Q: The target is a putative transcriptional regulator from Owenweeksia hongkongensis.

Target sequence: MKDNSLLKGALSTLILKLLADNGQMYGYEIIQKIKEASADQMQITEGALYPALHKMEQNGLLKSELRPVSGRTRKYYSLSPKGQKATQSKLDQLQEFLSSIQMIIQPKAN

Starting minibinder sequence: SEKERAREFLDRLAEIFRREIEKEPDPKMRVILDSAANMFAFAADAGEGPKEAFTRIINDQLERAEDKEGFAEIARRVLREAQ

A: All structures and binding effects here are computed predictions, with no experimental measurements behind them.

Q: Should the binder mutation M39R make it bind worse than the starting design?

A: No, it is predicted to bind better. M39, in binder helix 2, rests against target E46 and Y50. Arginine keeps that packing and adds a salt bridge to E46, which probably outweighs binder D45 losing its hydrogen bond and packing with target Y26. This mutant becomes the best design so far.

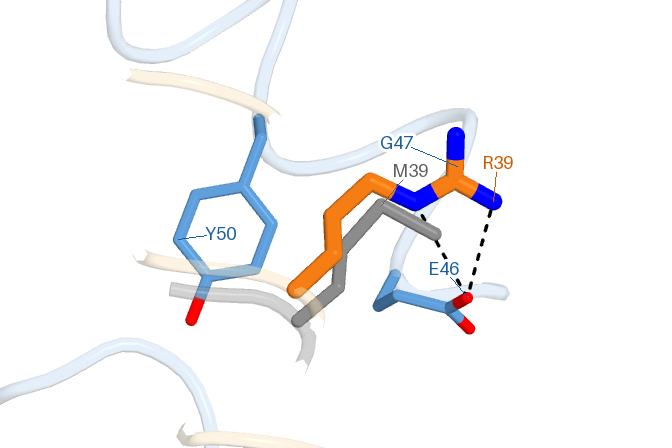
M39R beside target E46, G47 and Y50, with the old side chain gray, the new one orange and target residues blue. These views use one predicted model apiece and draw its polar contacts as dashes; the discussion ignores those that don't recur across predictions.

Q: Does R39H raise, lower or preserve binding, compared with that design?

A: It lowers predicted binding. Histidine still lies against target E46 and Y50, but the salt bridge goes, as does binder N38's packing on target K75. Shorter and usually neutral, histidine seems a poorer partner for glutamate. R39 stays.

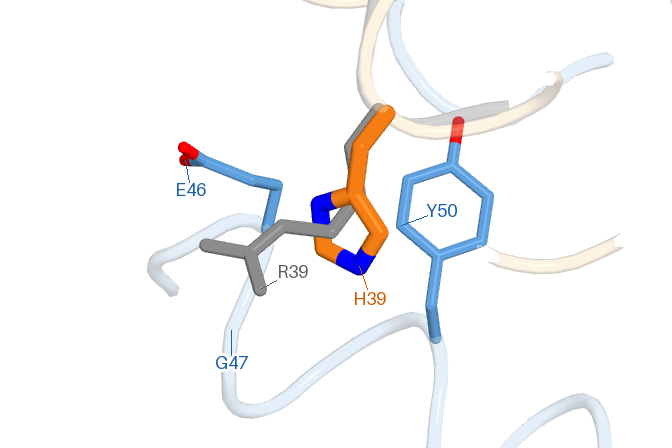
R39H with target E46, G47 and Y50.

Q: Does R7K cost us anything?

A: No, predicted binding holds about level. R7, in binder helix 1, sits near the like charge of target R72. Lysine is also positive and only grazes R72, so little changes. The mutation is not kept.

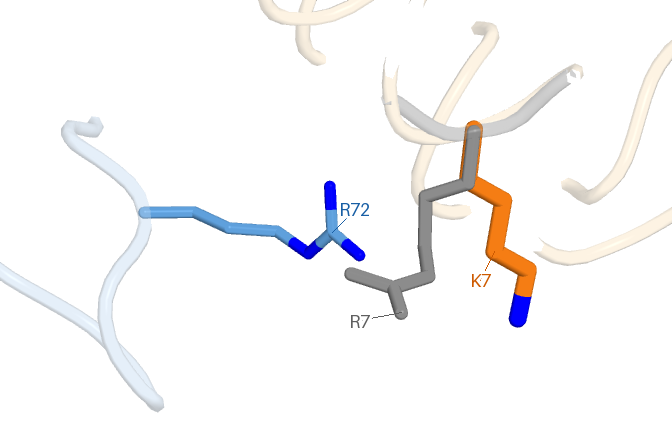
R7K with target R72.

Q: Does F42Y make this a weaker binder?

A: Yes, far weaker in the predictions. F42, in binder helix 2, nestles among target G27, Y28, I31, E46 and Y50. With tyrosine, no reliable bound arrangement emerges. The added hydroxyl may lack room or a hydrogen-bond partner in this snug site, and F42 stays.

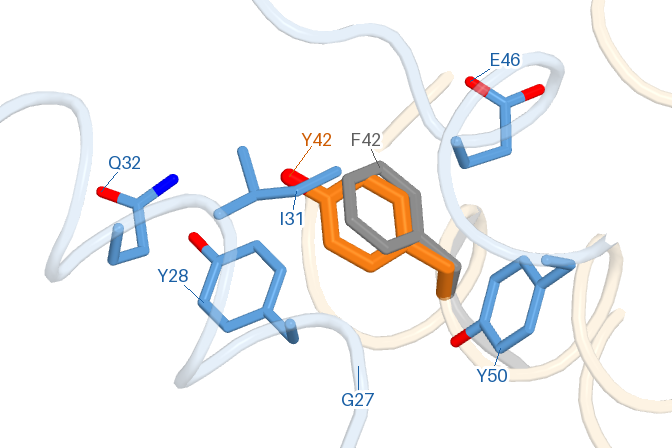
F42Y, laid onto the earlier design's pose, with target G27, Y28, I31, Q32, E46 and Y50.

Q: What's the effect of D45Y?

A: Strongly negative, as modelled. D45, also in binder helix 2, lies against target Y28 and forms a salt bridge with target R74. The mutant cannot be placed confidently on the target. Tyrosine removes the charge and adds bulk, and either could be responsible. D45 stays.

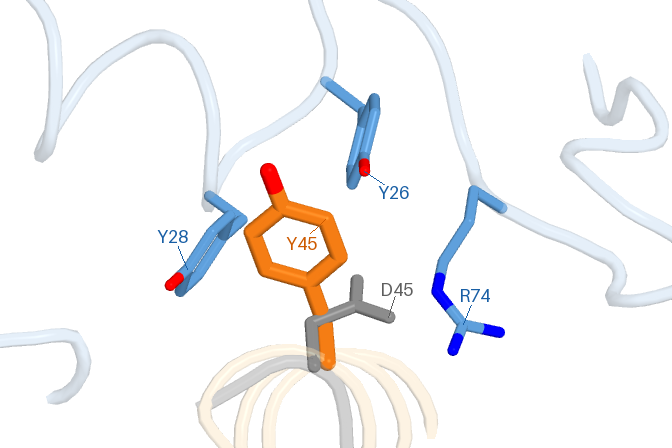
D45Y, laid onto the earlier design's pose, with target Y26, Y28 and R74.

Q: Does R56I do anything to binding at all?

A: Yes, it is predicted to weaken it. R56 reaches from binder helix 3 to form a salt bridge with target E46, while isoleucine makes no lasting contact. Binder D45 regains its hydrogen bond to target Y26, and binder A46 settles against target Y28, but these apparently fail to replace the charge pair. R56 stays.

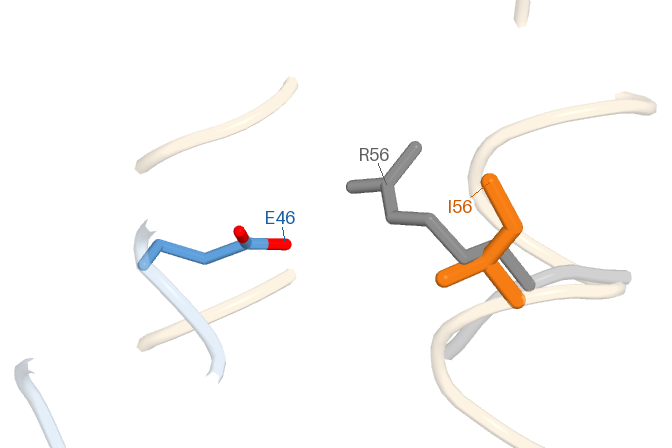
R56I with target E46.

Q: Should D11L bind worse than the best design so far?

A: Yes, it is expected to bind far worse. D11, in binder helix 1, packs against target R72 and forms salt bridges with both R72 and R74. Leucine cannot balance those positive charges, which may be why the complex becomes uncertain. It is dropped.

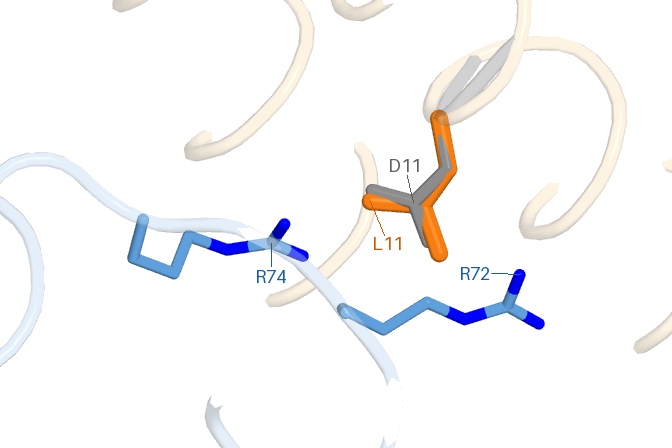
D11L, laid onto the earlier design's pose, with target R72 and R74.

Q: Does D45W raise, lower or preserve binding?

A: It lowers predicted binding sharply, and is not kept. No dependable complex forms in the model. Like tyrosine, tryptophan puts a large neutral ring where aspartate meets target Y28 and R74, so size and charge remain entangled.

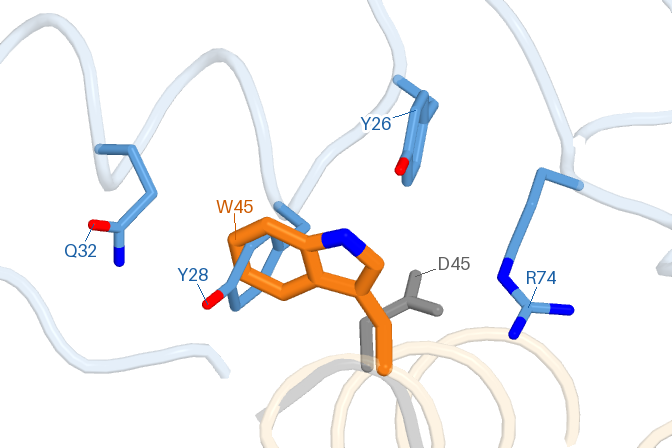
D45W, laid onto the earlier design's pose, with target Y26, Y28, Q32 and R74.

Q: Do D11T and R39Y together cost us anything?

A: Yes, a great deal of predicted binding is lost, and the mutant's position on the target is uncertain. Neutral residues replace both D11, the partner of target R72 and R74, and R39, a partner of target E46. This mutant cannot show how much each mutation matters, and neither is kept.

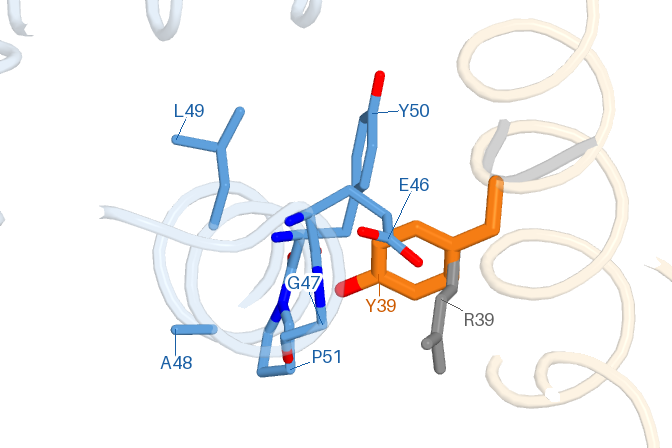
R39Y, laid onto the earlier design's pose, with target E46, G47, A48, L49, Y50 and P51.

Q: Does R39P make the binder weaker?

A: Yes, the prediction is far weaker, with no trustworthy bound structure. Proline cannot reproduce arginine's salt bridge to target E46 or its long packing surface against Y50. It also lacks a backbone NH and may distort binder helix 2, which could explain why it fares worse than histidine. R39 stays.

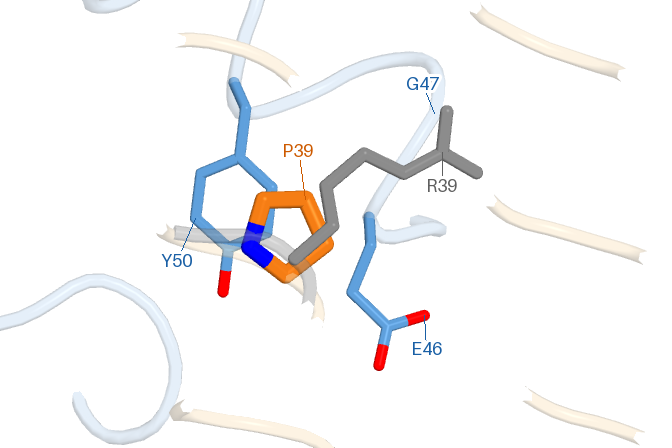
R39P with target E46, G47 and Y50.

Q: What's the effect of E8A?

A: Neutral, by prediction. E8, in binder helix 1, only brushes target R72, and alanine has no persistent contact. Binder A46 gains packing on target Y28 without evident benefit. Unlike nearby D11, this acid seems dispensable, though the best design so far keeps it.

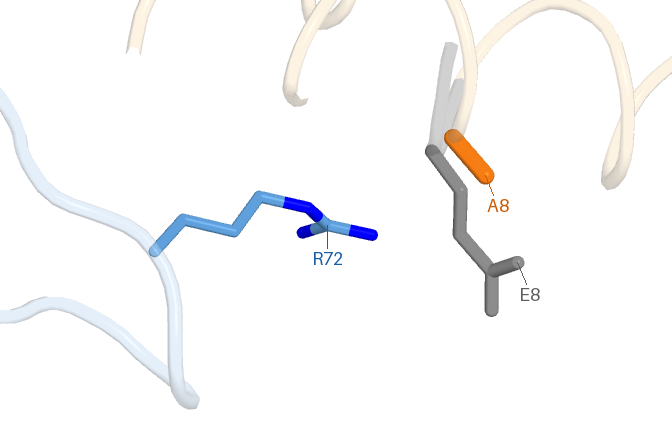
E8A with target R72.

Q: Do E15D and I57V together do anything to binding?

A: Yes, they strengthen predicted binding. In binder helix 1, E15 hydrogen-bonds to target T73, which the shorter aspartate hardly reaches. In helix 3, I57 skims target E46, while valine makes no regular contact. These contacts don't explain the gain, and neither mutation can be credited alone. Both carry forward in the new best design so far.

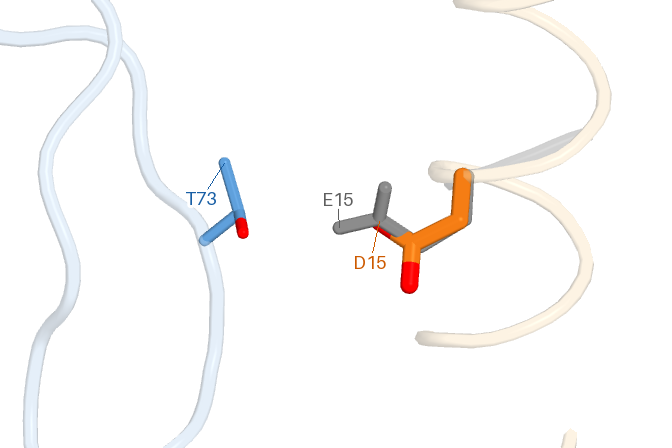
E15D with target T73.

Q: Should D11S bind worse than that design?

A: Yes, far worse, according to the predictions, and it is dropped. Where aspartate pairs with target R72 and R74, serine leaves the binding arrangement unresolved. Serine is small and polar, so leucine's bulk and greasiness seem unlikely to be the whole problem at this position.

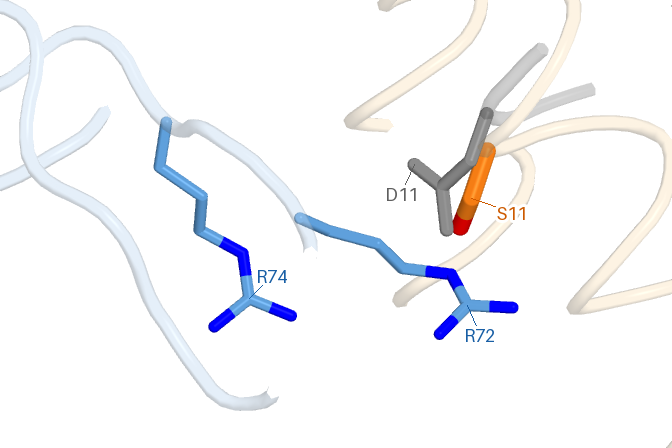
D11S with target R72 and R74.

Q: Does D11A raise, lower or preserve binding?

A: It greatly lowers computed binding, again without a credible complex. Alanine suits helices but offers no charge to target R72 and R74. Every replacement tried here removes the carboxylate, making that the likeliest shared cause. D11 stays.

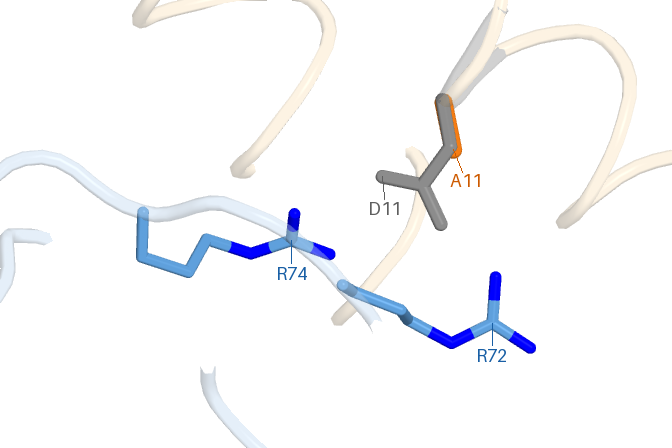
D11A, laid onto the earlier design's pose, with target R72 and R74.

Q: Does D45S cost us anything?

A: Yes, predicted binding falls steeply. In the best design so far, D45 packs against target Y28 and R74 and forms a salt bridge with R74. Serine still rests on Y28, but holds R74 only by a hydrogen bond. Since even a small polar residue fares badly, charge appears to matter beyond size. D45 stays.

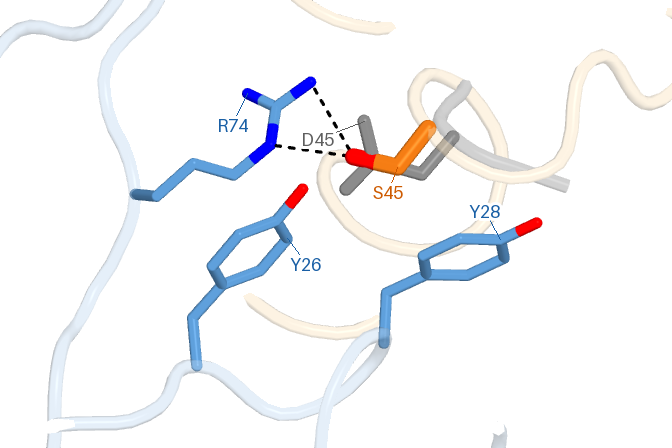
D45S with target Y26, Y28 and R74.

Q: Does D45V make the binder weaker?

A: Yes, it is modelled as far weaker, with no convincing placement on the target, and is discarded. Valine is near aspartate in size but offers target R74 neither charge nor a side-chain hydrogen bond. Its branching also suits helices poorly, though lost charge is what all the replacements here share.

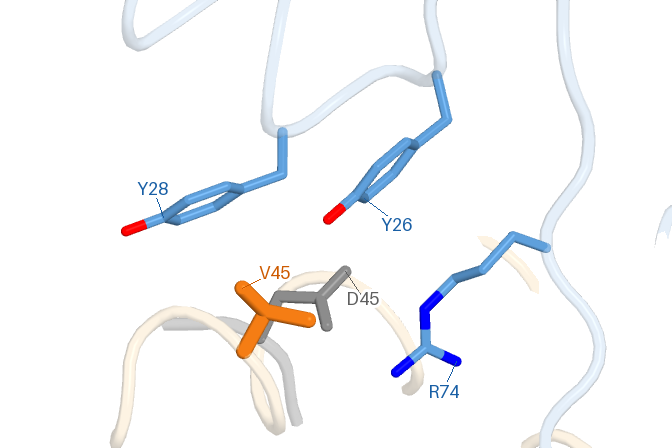
D45V with target Y26, Y28 and R74.

Q: What's the effect of S35L?

A: Positive, as predicted. S35, in binder helix 2, scarcely reaches target Y50, whereas leucine packs against it. Covering that aromatic side chain probably outweighs two losses: binder F42's packing on target G27 and binder R64's hydrogen bond to the backbone of target G47. The mutation is kept.

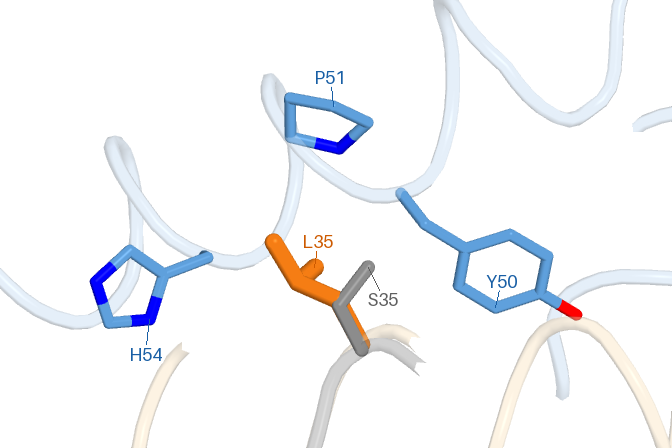
S35L with target Y50, P51 and H54.

Q: Which design comes out best overall?

A: The one carrying E15D, S35L, M39R and I57V. It is predicted to bind far better than the starting design, with a confidently modelled interface.

Final sequence: SEKERAREFLDRLADIFRREIEKEPDPKMRVILDLAANRFAFAADAGEGPKEAFTRVINDQLERAEDKEGFAEIARRVLREAQ

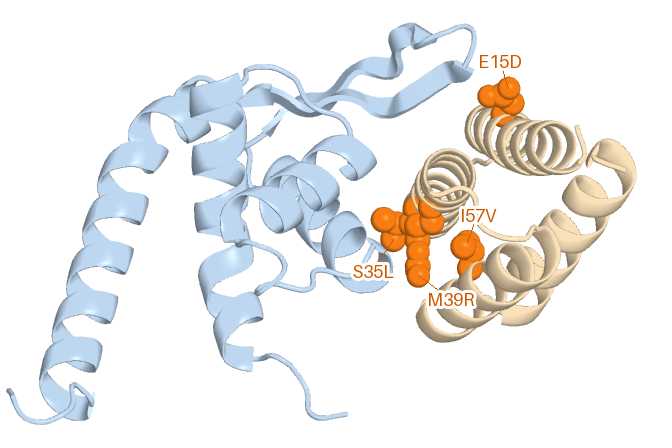
The whole final complex, with the target pale blue, the binder pale orange and side chains that differ from the start as orange spheres.

Q: What does this target want from a binder?

A: The predictions favor matched charges around a snug hydrophobic center. Binder positions 11 and 45 want aspartate, with D11 facing target R72 and R74, and D45 facing R74. Positions 39 and 56 favor arginine, paired with target E46. Between these charged patches, binder F42 fits against target Y28, I31, E46 and Y50, and leucine at 35 adds packing on Y50.

Other contacts go untested by mutation: binder R18 with target L66 and T73, V31 with H54, D34 with K75, N38 with Y50 and K75, A41 with R74, and R64 with P51. Binder positions 7 and 8 tolerate the mutations tried, and D15 and V57 are supported only as a pair.

The predictions argue most strongly against neutral residues at binder positions 11 or 45, tyrosine at 42 and proline at 39, and also against giving up either arginine facing target E46.